Design of a nanobody against a gammaproteobacterial toxin

Target toxin sequence: MASYQLRELARADLAAIWRYTAKHWGQRQADCYLRDLHHACVELADNPYLGRTRDEVKCGYRSLPQGRHVIFYLITASGVEIIGFPHQSEDVIGHFETDLP

Starting nanobody sequence: QVQLQESGGGLVQAGSSLRLACAATGSVSSIYSMGWYRQAPGKQRGMVAIIRSNGSIFYADSVKGRFTISRDNAKNTVYLQMNSLKPEDTATYYCHAYRLIDTILYVKPINYWGQGTQVTVSS

Computed backbone of the complex, before any changes:
């Protein structure tokens, strides 16, 4: 069964998204929003070519919009590795600064 | 426990249109997404168009602007309108349904595939 793995930045992004969403719209909405992100990641692991290529950010990167965020990921032998969840309006290169050469 | 019935393939000339249909029956309430994949001989199966139950739609770059996916929720049927067909679109087109069974601790994905319908575009 294909699976997804979260990079440390992606885990931090999820925590920040939950806190922001909970503060502004409540815990129920935050839980639902993260569940939707999880479902999208599960689908990506099974269907890695669903997202667009983003080689302009870094070779091999792909992205898929989800809600107000964008899932960035790499295809792996066992599924996908989730790099991060930048906001749709965010500077992508700035968001991934620590993961770029 | 989802059954998929495809229809609408055929042989057409470049520039023509075709419309594919795929009806889902069975445990349809837990379908997360439906759509179309295609596979040409010697190629990997690739995504063409996907529509999620929440209405989100995704297209492969090669078909964007030419193909349109739509869904009839009452019939649990998805349609793929394929306009301005090119020889490169020649493939077996497979309906796909992606069912998610969500438990508190994990999500169980189940993939369902149709039998495939041939689309051949001659130059």
């Amino acid at each position: 069964m294909a699976s997804y793995q979260l990079r440390e930045l992606a885990r931090a992004d999820l925590a920040a998204i939950w806190r922001y969403t909970a503060k502004h719209w409540g815990q129920r909405q935050a839980d639902c929003y993260l569940r939707d992100l999880h479902h999208a990641c599960v689908e990506l692991a099974d269907n890695p070519y669903l997202g667009r290529t983003r080689d302009e950010v870094k070779c091999g990167y792909r992205s898929l919009p989800q809600g107000r965020h964008v899932i960035f990921y790499l295809i792996t032998a066992s599924g996908v590795e989730i790099i991060g969840f930048p906001h749709q309006s965010e500077d992508v290169i700035g968001h991934f600064e620590t993961d770029l050469p | 426990q989802v059954q998929l019935q495809e229809s609408g393939g055929g042989l057409v000339q470049a520039g023509s249109s075709l419309r594919l249909a795929c009806a889902a029956t069975g445990s349809v309430s837990s379908i997360y997404s439906m759509g179309w994949y295609r596979q040409a001989p010697g190629k990997q199966r690739g995504m063409v168009a996907i529509i999620r139950s929440n209405g989100s739609i995704f297209y492969a770059d090669s078909v964007k602007g030419r193909f349109t996916i739509s869904r009839d929720n009452a019939k649990n049927t998805v349609y793929l309108q394929m306009n301005s067909l090119k020889p490169e679109d020649t493939a077996t087109y497979y309906c796909h349904a992606y069912r998610l069974i969500d438990t508190i601790l994990y999500v169980k994905p189940i993939n369902y595939w149709g039998q495939g319908t041939q689309v051949t575009v001659s130059s």

The site on the toxin comprised a helical stretch from Arg35 to Asp46, the loop residues Asn47, Tyr49 and Leu50, and the strand residues Leu64, Pro65 and Gln66. The nanobody's CDR1 and CDR3 loops lay against the helix, while CDR2 reached from Glu43 across to the loop and strand. Residues are numbered sequentially along each chain, not by an antibody scheme.

All structures were computed, and each change in binding is a model's estimate of the interface, not a measurement. Every variant was built on and compared with the working design, the best one up to that point. Replacements are always in the nanobody.

1. Arg99→Ile changed a CDR3 residue that had no steady contact with the toxin. Predicted binding was stronger, and the variant became the working design. Isoleucine made no steady contact either, so the contacts did not explain the gain.

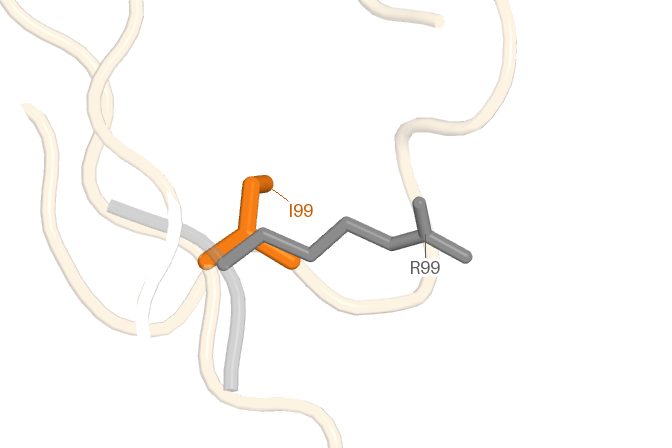
Arg99→Ile, with no toxin residue near enough to draw; close-ups show the old side chain in gray, the new one in orange and toxin residues in blue. Here and below, any dashes link polar atoms that lie close in one sampled model; only those that persist from model to model count as bonds in the text.

2. Tyr98→Arg + Leu100→Ile altered two CDR3 residues. Tyr98 had rested against toxin Glu43 and Asp46, hydrogen-bonding to Asp46 and the Val42 backbone, while Leu100 lay on toxin His39. The modelled interface deteriorated sharply, and the pair was dropped. No reliable binding arrangement emerged, and the effects of the two replacements could not be separated.

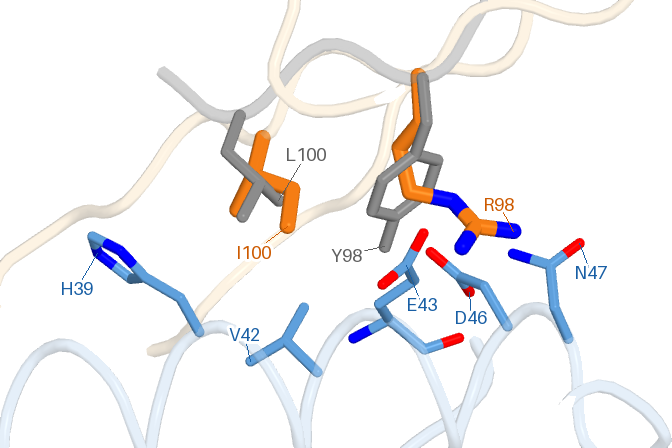
Tyr98→Arg + Leu100→Ile laid onto the earlier pose, with toxin His39, Val42, Glu43, Asp46 and Asn47.

3. Val107→Thr replaced a CDR3 side chain that leaned on toxin His39. This was predicted to boost binding greatly and was carried forward. Threonine hydrogen-bonded to toxin His38 and nestled against both His38 and Val42. Being shaped like valine, with a hydroxyl in place of one methyl, it probably added a polar bond while still fitting closely.

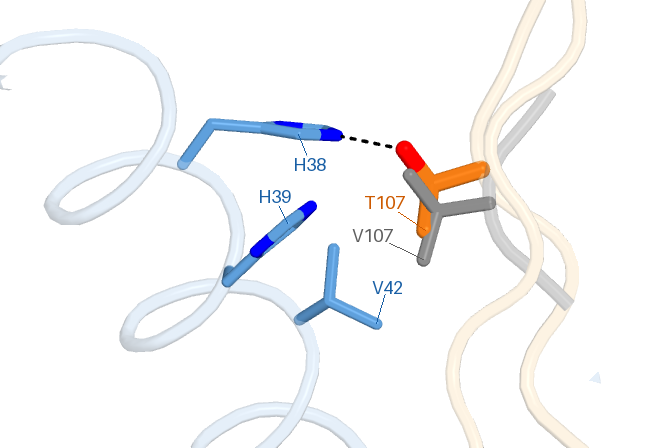
Val107→Thr beside toxin His38, His39 and Val42.

4. Tyr98→Asp exchanged the ring that lay against toxin Glu43 and Asp46, and hydrogen-bonded to the latter, for a short acid. Predicted binding was far weaker, so tyrosine stayed. The model could not place the nanobody with confidence. A negative charge facing two carboxylates was a plausible cause.

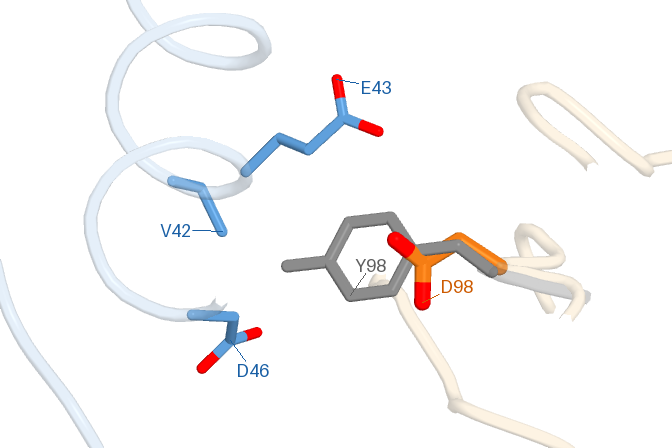
Tyr98→Asp laid onto the earlier pose, near toxin Val42, Glu43 and Asp46.

5. Thr107→Ser removed a methyl from the residue that bonded to toxin His38 and touched His38 and Val42. The modelled interaction got weaker, and threonine was retained. Serine kept the hydrogen bond but lost both packing contacts, though nanobody Phe58 picked up toxin Pro65. This suggested that threonine's methyl contributed alongside its hydroxyl.

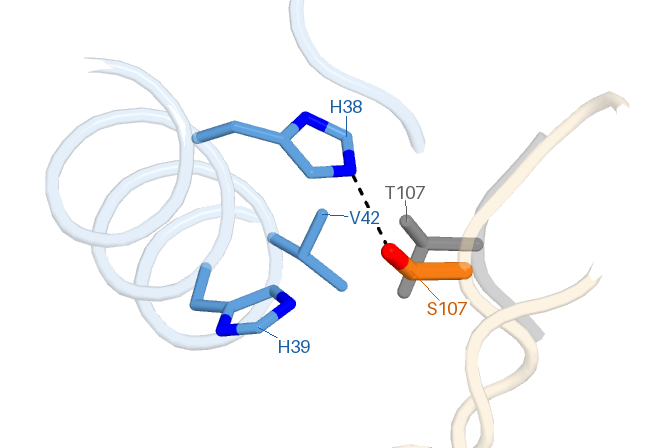
Thr107→Ser with toxin His38, His39 and Val42.

6. Pro109→Lys changed a CDR3 residue that touched toxin Met1. The replacement was predicted to diminish binding and was not kept. Lysine formed a salt bridge with toxin Asp46, hydrogen-bonded to the Ala2 backbone and lay against Met1, Val42 and Asp46, but nanobody Thr107 lost its contact with Val42. That loss, or the loss of proline's rigidity, may have outweighed the new bonds.

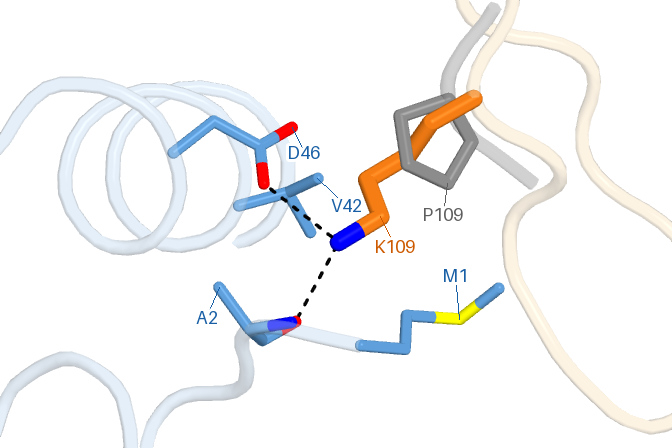
Pro109→Lys among toxin Met1, Ala2, Val42 and Asp46.

7. Tyr98→Trp enlarged the aromatic residue that sat on toxin Glu43 and bonded to Asp46. The modelled interface deteriorated badly, leaving the working design unchanged. Tryptophan still hydrogen-bonded to Asp46 and touched Val42 and Glu43, while nanobody Phe58 and Pro109 gained contact with toxin Pro65 and Asp46, respectively. The contacts offered no clear explanation, though the larger ring may have been awkward to accommodate.

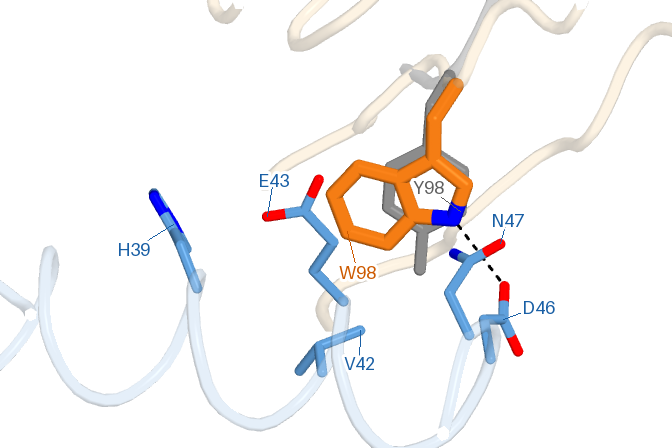
Tyr98→Trp with toxin His39, Val42, Glu43, Asp46 and Asn47.

8. Phe58→Asp put an acid in place of the CDR2 ring that covered toxin Leu50 and Leu64. It was predicted to weaken binding severely and was set aside. The nanobody adopted a different pose, in which Asp58 formed a salt bridge with toxin Arg62. The charge pair was apparently a poor substitute for burying two leucines under a hydrophobic ring.

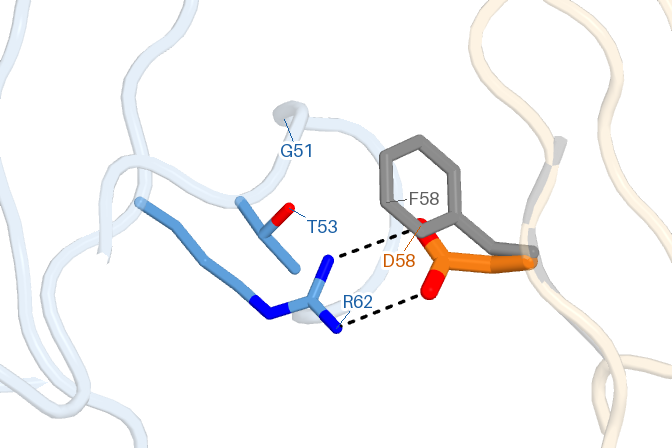
Phe58→Asp, with the old nanobody laid onto the new pose, near toxin Gly51, Thr53 and Arg62.

9. Tyr32→Gly + Phe58→Ile removed two rings, one in CDR1 against toxin His39 and Glu43, the other in CDR2 against toxin Leu50 and Leu64. Predicted binding was much weaker, and neither replacement was kept. Gly32 made no steady contact, and Ile58 reached only Leu50. Nanobody Ser33 lost its bond to toxin Glu43 and Met47 slipped off Leu50, although nanobody Arg52 and Pro109 made new contacts. Thinner packing at both positions was a likely cause, with each one's share unknown.

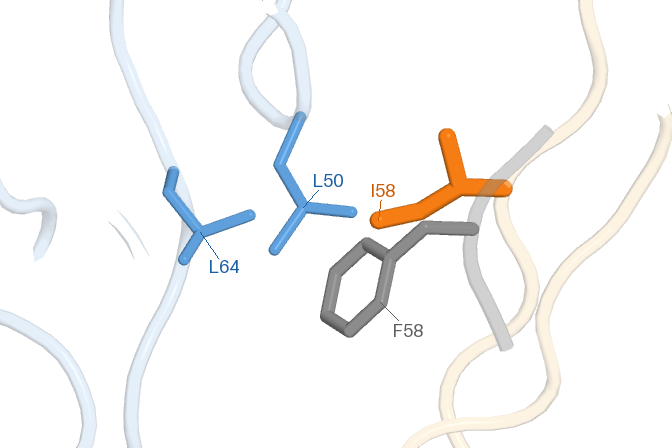
Phe58→Ile, one of the two replacements, with toxin Leu50 and Leu64.

10. Tyr98→Arg, this time alone, replaced the tyrosine that contacted toxin Glu43 and Asp46. The modelled interaction got far weaker, and the variant was discarded. Again no dependable pose was found. Arginine might seem a natural partner for two acids, but its length or the cost of burying its charge may have prevented a fit.

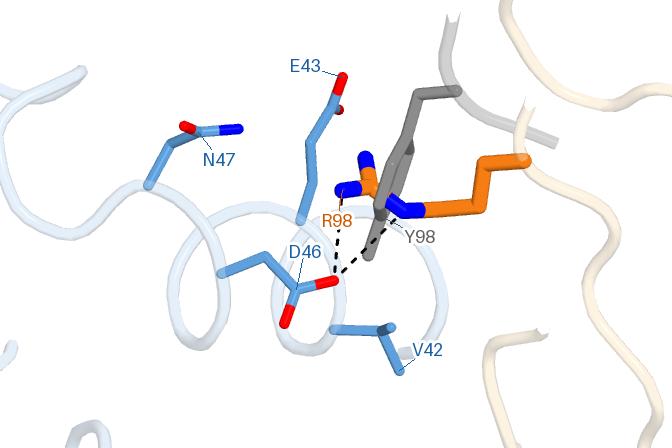
Tyr98→Arg near toxin Val42, Glu43, Asp46 and Asn47.

11. Tyr32→Pro + Leu100→Phe changed two residues that lay on toxin His39, with Tyr32 also touching Glu43. Together they were predicted to diminish binding greatly, so the working design stood. Pro32 had no lasting contact, while Phe100 touched His39 and Val42. Nanobody Thr107 lost its bond to toxin His38, and Met47 and Ile50 both left toxin Leu50, Ile50 moving onto Asn47. The disturbance spread across the interface and could have come from either replacement.

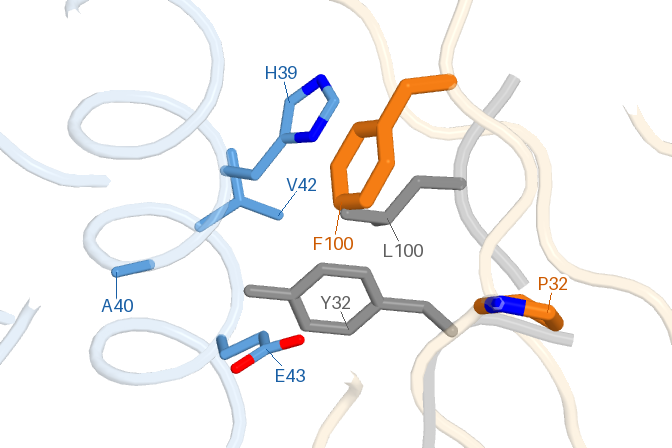
Tyr32→Pro + Leu100→Phe with toxin His39, Ala40, Val42 and Glu43.

12. Ser33→Asn + Tyr98→Leu altered two residues facing the toxin's acids. Ser33, in CDR1, had hydrogen-bonded to Glu43, and Tyr98 had bonded to Asp46 and rested on both. The modelled interface improved, and both replacements entered the working design. Asn33 preserved the bond to Glu43, while Leu98 only grazed the two acids. The tyrosine's hydrogen bond was thus dispensable in this combination, but the contacts did not reveal why the pair helped or which member was responsible.

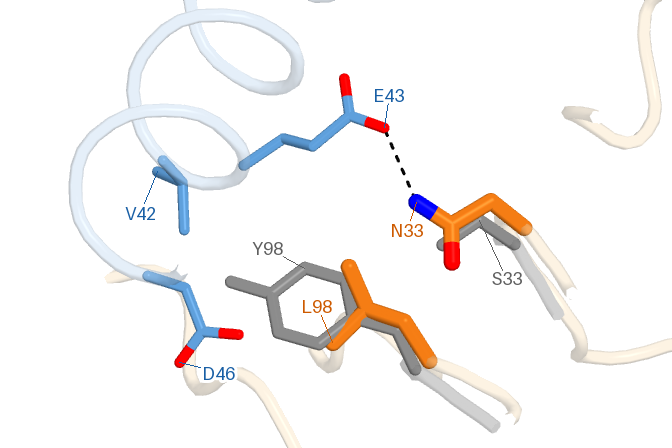
Ser33→Asn + Tyr98→Leu near toxin Val42, Glu43 and Asp46.

13. Arg52→Lys kept the charge of the CDR2 residue that formed a salt bridge with toxin Glu43 and a hydrogen bond with Gln66. Predicted binding was weaker, so arginine remained. Lysine made both bonds, but nanobody Met47 lost toxin Leu50, while Phe58 gained Pro65. Arginine's broad guanidinium group may have spanned the two partners better than a single amine.

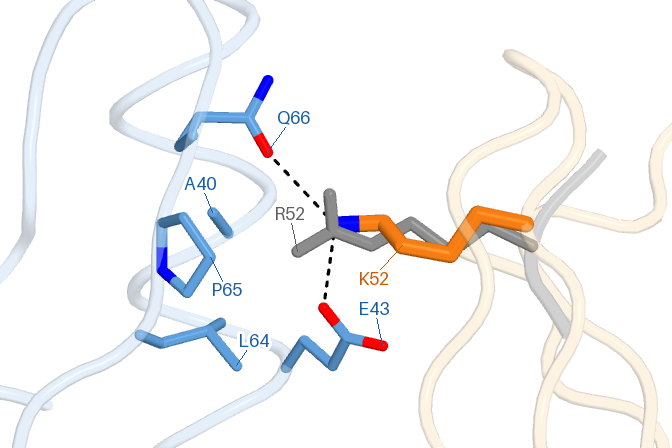
Arg52→Lys with toxin Ala40, Glu43, Leu64, Pro65 and Gln66.

14. Leu100→Ser shortened the CDR3 side chain resting on toxin His39. The modelled interaction weakened considerably, and leucine was retained. Serine had no steady partner and the pose shifted. Nanobody Tyr32 bonded to His39 and Pro109 moved against it, but Tyr32, Met47 and Phe58 lost toxin Glu43, Leu50 and Leu64, respectively. Leucine's fit on His39 seemed to help seat the whole nanobody.

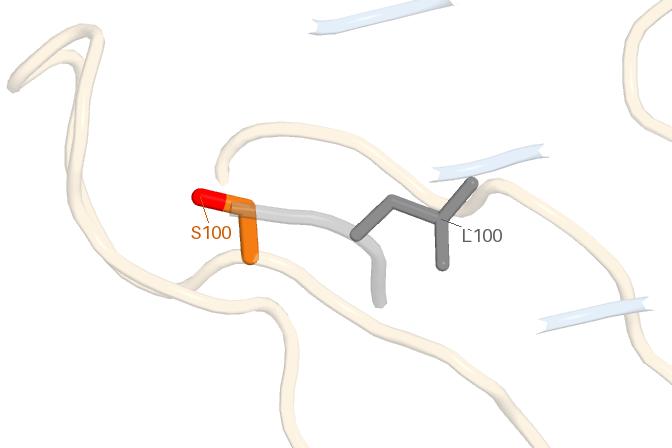
Leu100→Ser, with the old nanobody laid onto the new pose and no toxin residue close enough to draw.

15. Leu98→Val trimmed a residue that lightly brushed toxin Glu43 and Asp46. This was predicted to weaken binding substantially and was not adopted. Valine skimmed only Asp46, and nanobody Met47 came away from toxin Leu50. These small changes hardly accounted for the drop, though leucine may have filled space that the shorter valine could not.

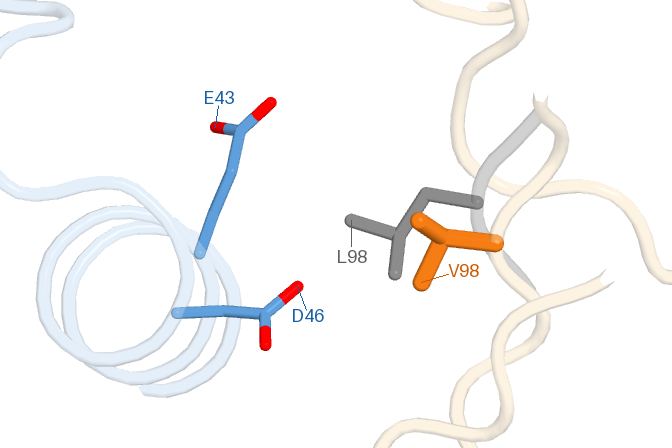
Leu98→Val beside toxin Glu43 and Asp46.

16. Thr107→Asp introduced a charge where threonine bonded to toxin His38 and fitted against His38 and Val42. Predicted binding became far weaker, and threonine stayed. The nanobody had no well-defined placement. A carboxylate was probably ill suited to a spot partly lined by valine, and it lacked threonine's hydroxyl and methyl.

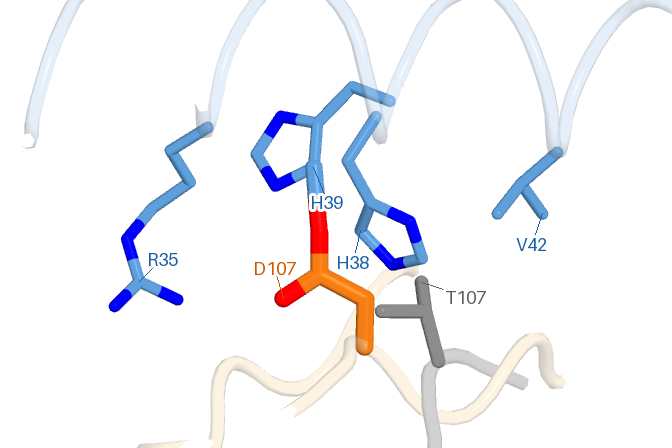
Thr107→Asp with toxin Arg35, His38, His39 and Val42.

17. Asp102→Phe replaced a CDR3 acid that touched and hydrogen-bonded to toxin His39. The modelled interface deteriorated steeply, and the variant was dropped. No trustworthy pose was obtained. Phenylalanine could not make that hydrogen bond, and it removed a negative charge that had paired with toxin Arg35 in the starting design; either loss, or its bulk, may have mattered.

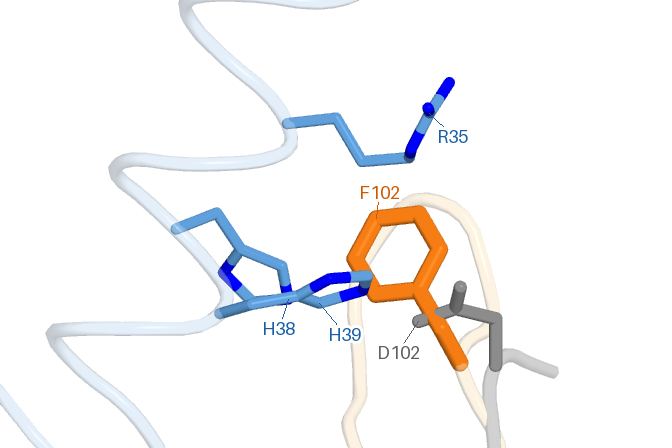
Asp102→Phe laid onto the earlier pose, near toxin Arg35, His38 and His39.

18. Leu100→Ile, now alone, swapped the residue on toxin His39 for its isomer. It was predicted to diminish binding markedly and was not kept. Isoleucine still lay against His39, so the contacts left the result unexplained. Branching closer to the backbone may have changed the fit or the shape of the loop.

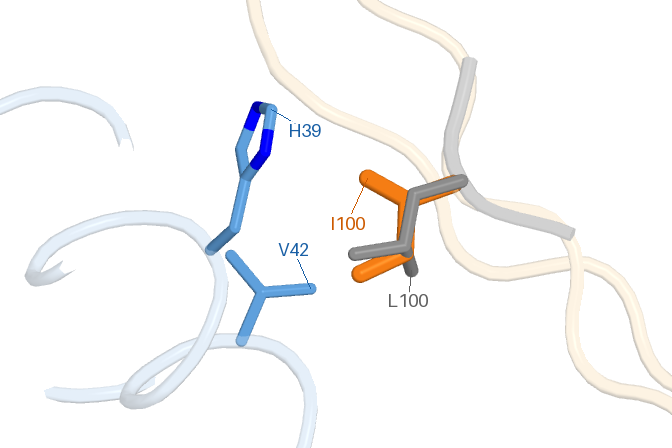
Leu100→Ile with toxin His39 and Val42.

The best design overall was variant 12, carrying Ser33→Asn + Tyr98→Leu + Arg99→Ile + Val107→Thr. Its predicted binding was far stronger than that of the starting nanobody, and its interface was modelled with confidence.

Final nanobody sequence: QVQLQESGGGLVQAGSSLRLACAATGSVSSIYNMGWYRQAPGKQRGMVAIIRSNGSIFYADSVKGRFTISRDNAKNTVYLQMNSLKPEDTATYYCHALILIDTILYTKPINYWGQGTQVTVSS

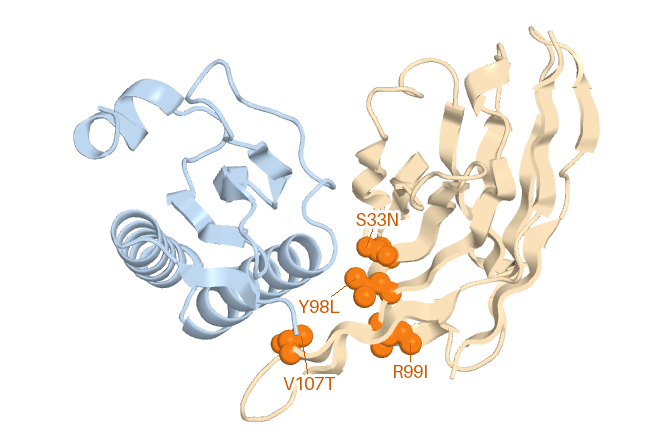
The whole final complex, with the toxin in pale blue, the nanobody in pale orange and the side chains that differ from the start as orange spheres.

Along the toxin's helix, the predictions favored a small side chain with both a hydroxyl and a methyl at nanobody position 107, to meet His38 and Val42. Toxin His39 was best served by leucine at 100 and a hydrogen-bonding acid at 102, with Tyr32 alongside, although Tyr32 was only ever replaced in pairs. Toxin Glu43 took a hydrogen bond from position 33 and a salt bridge from 52, where arginine was preferred to lysine and also reached Gln66. On the hydrophobic patch of toxin Leu50 and Leu64, the predictions favored keeping the ring of Phe58, with nanobody Met47 and Ile50 also covering Leu50. Position 98 suited an uncharged residue of the right size, either tyrosine or, together with Asn33, leucine. Isoleucine was preferred to arginine at 99, and proline to lysine at 109.

The predictions disfavored either charge, tryptophan or valine at 98, serine or isoleucine at 100, an acid at 58 or 107, and phenylalanine at 102. New salt bridges did not pay where they came at the expense of existing packing, and even conservative replacements could weaken predicted binding.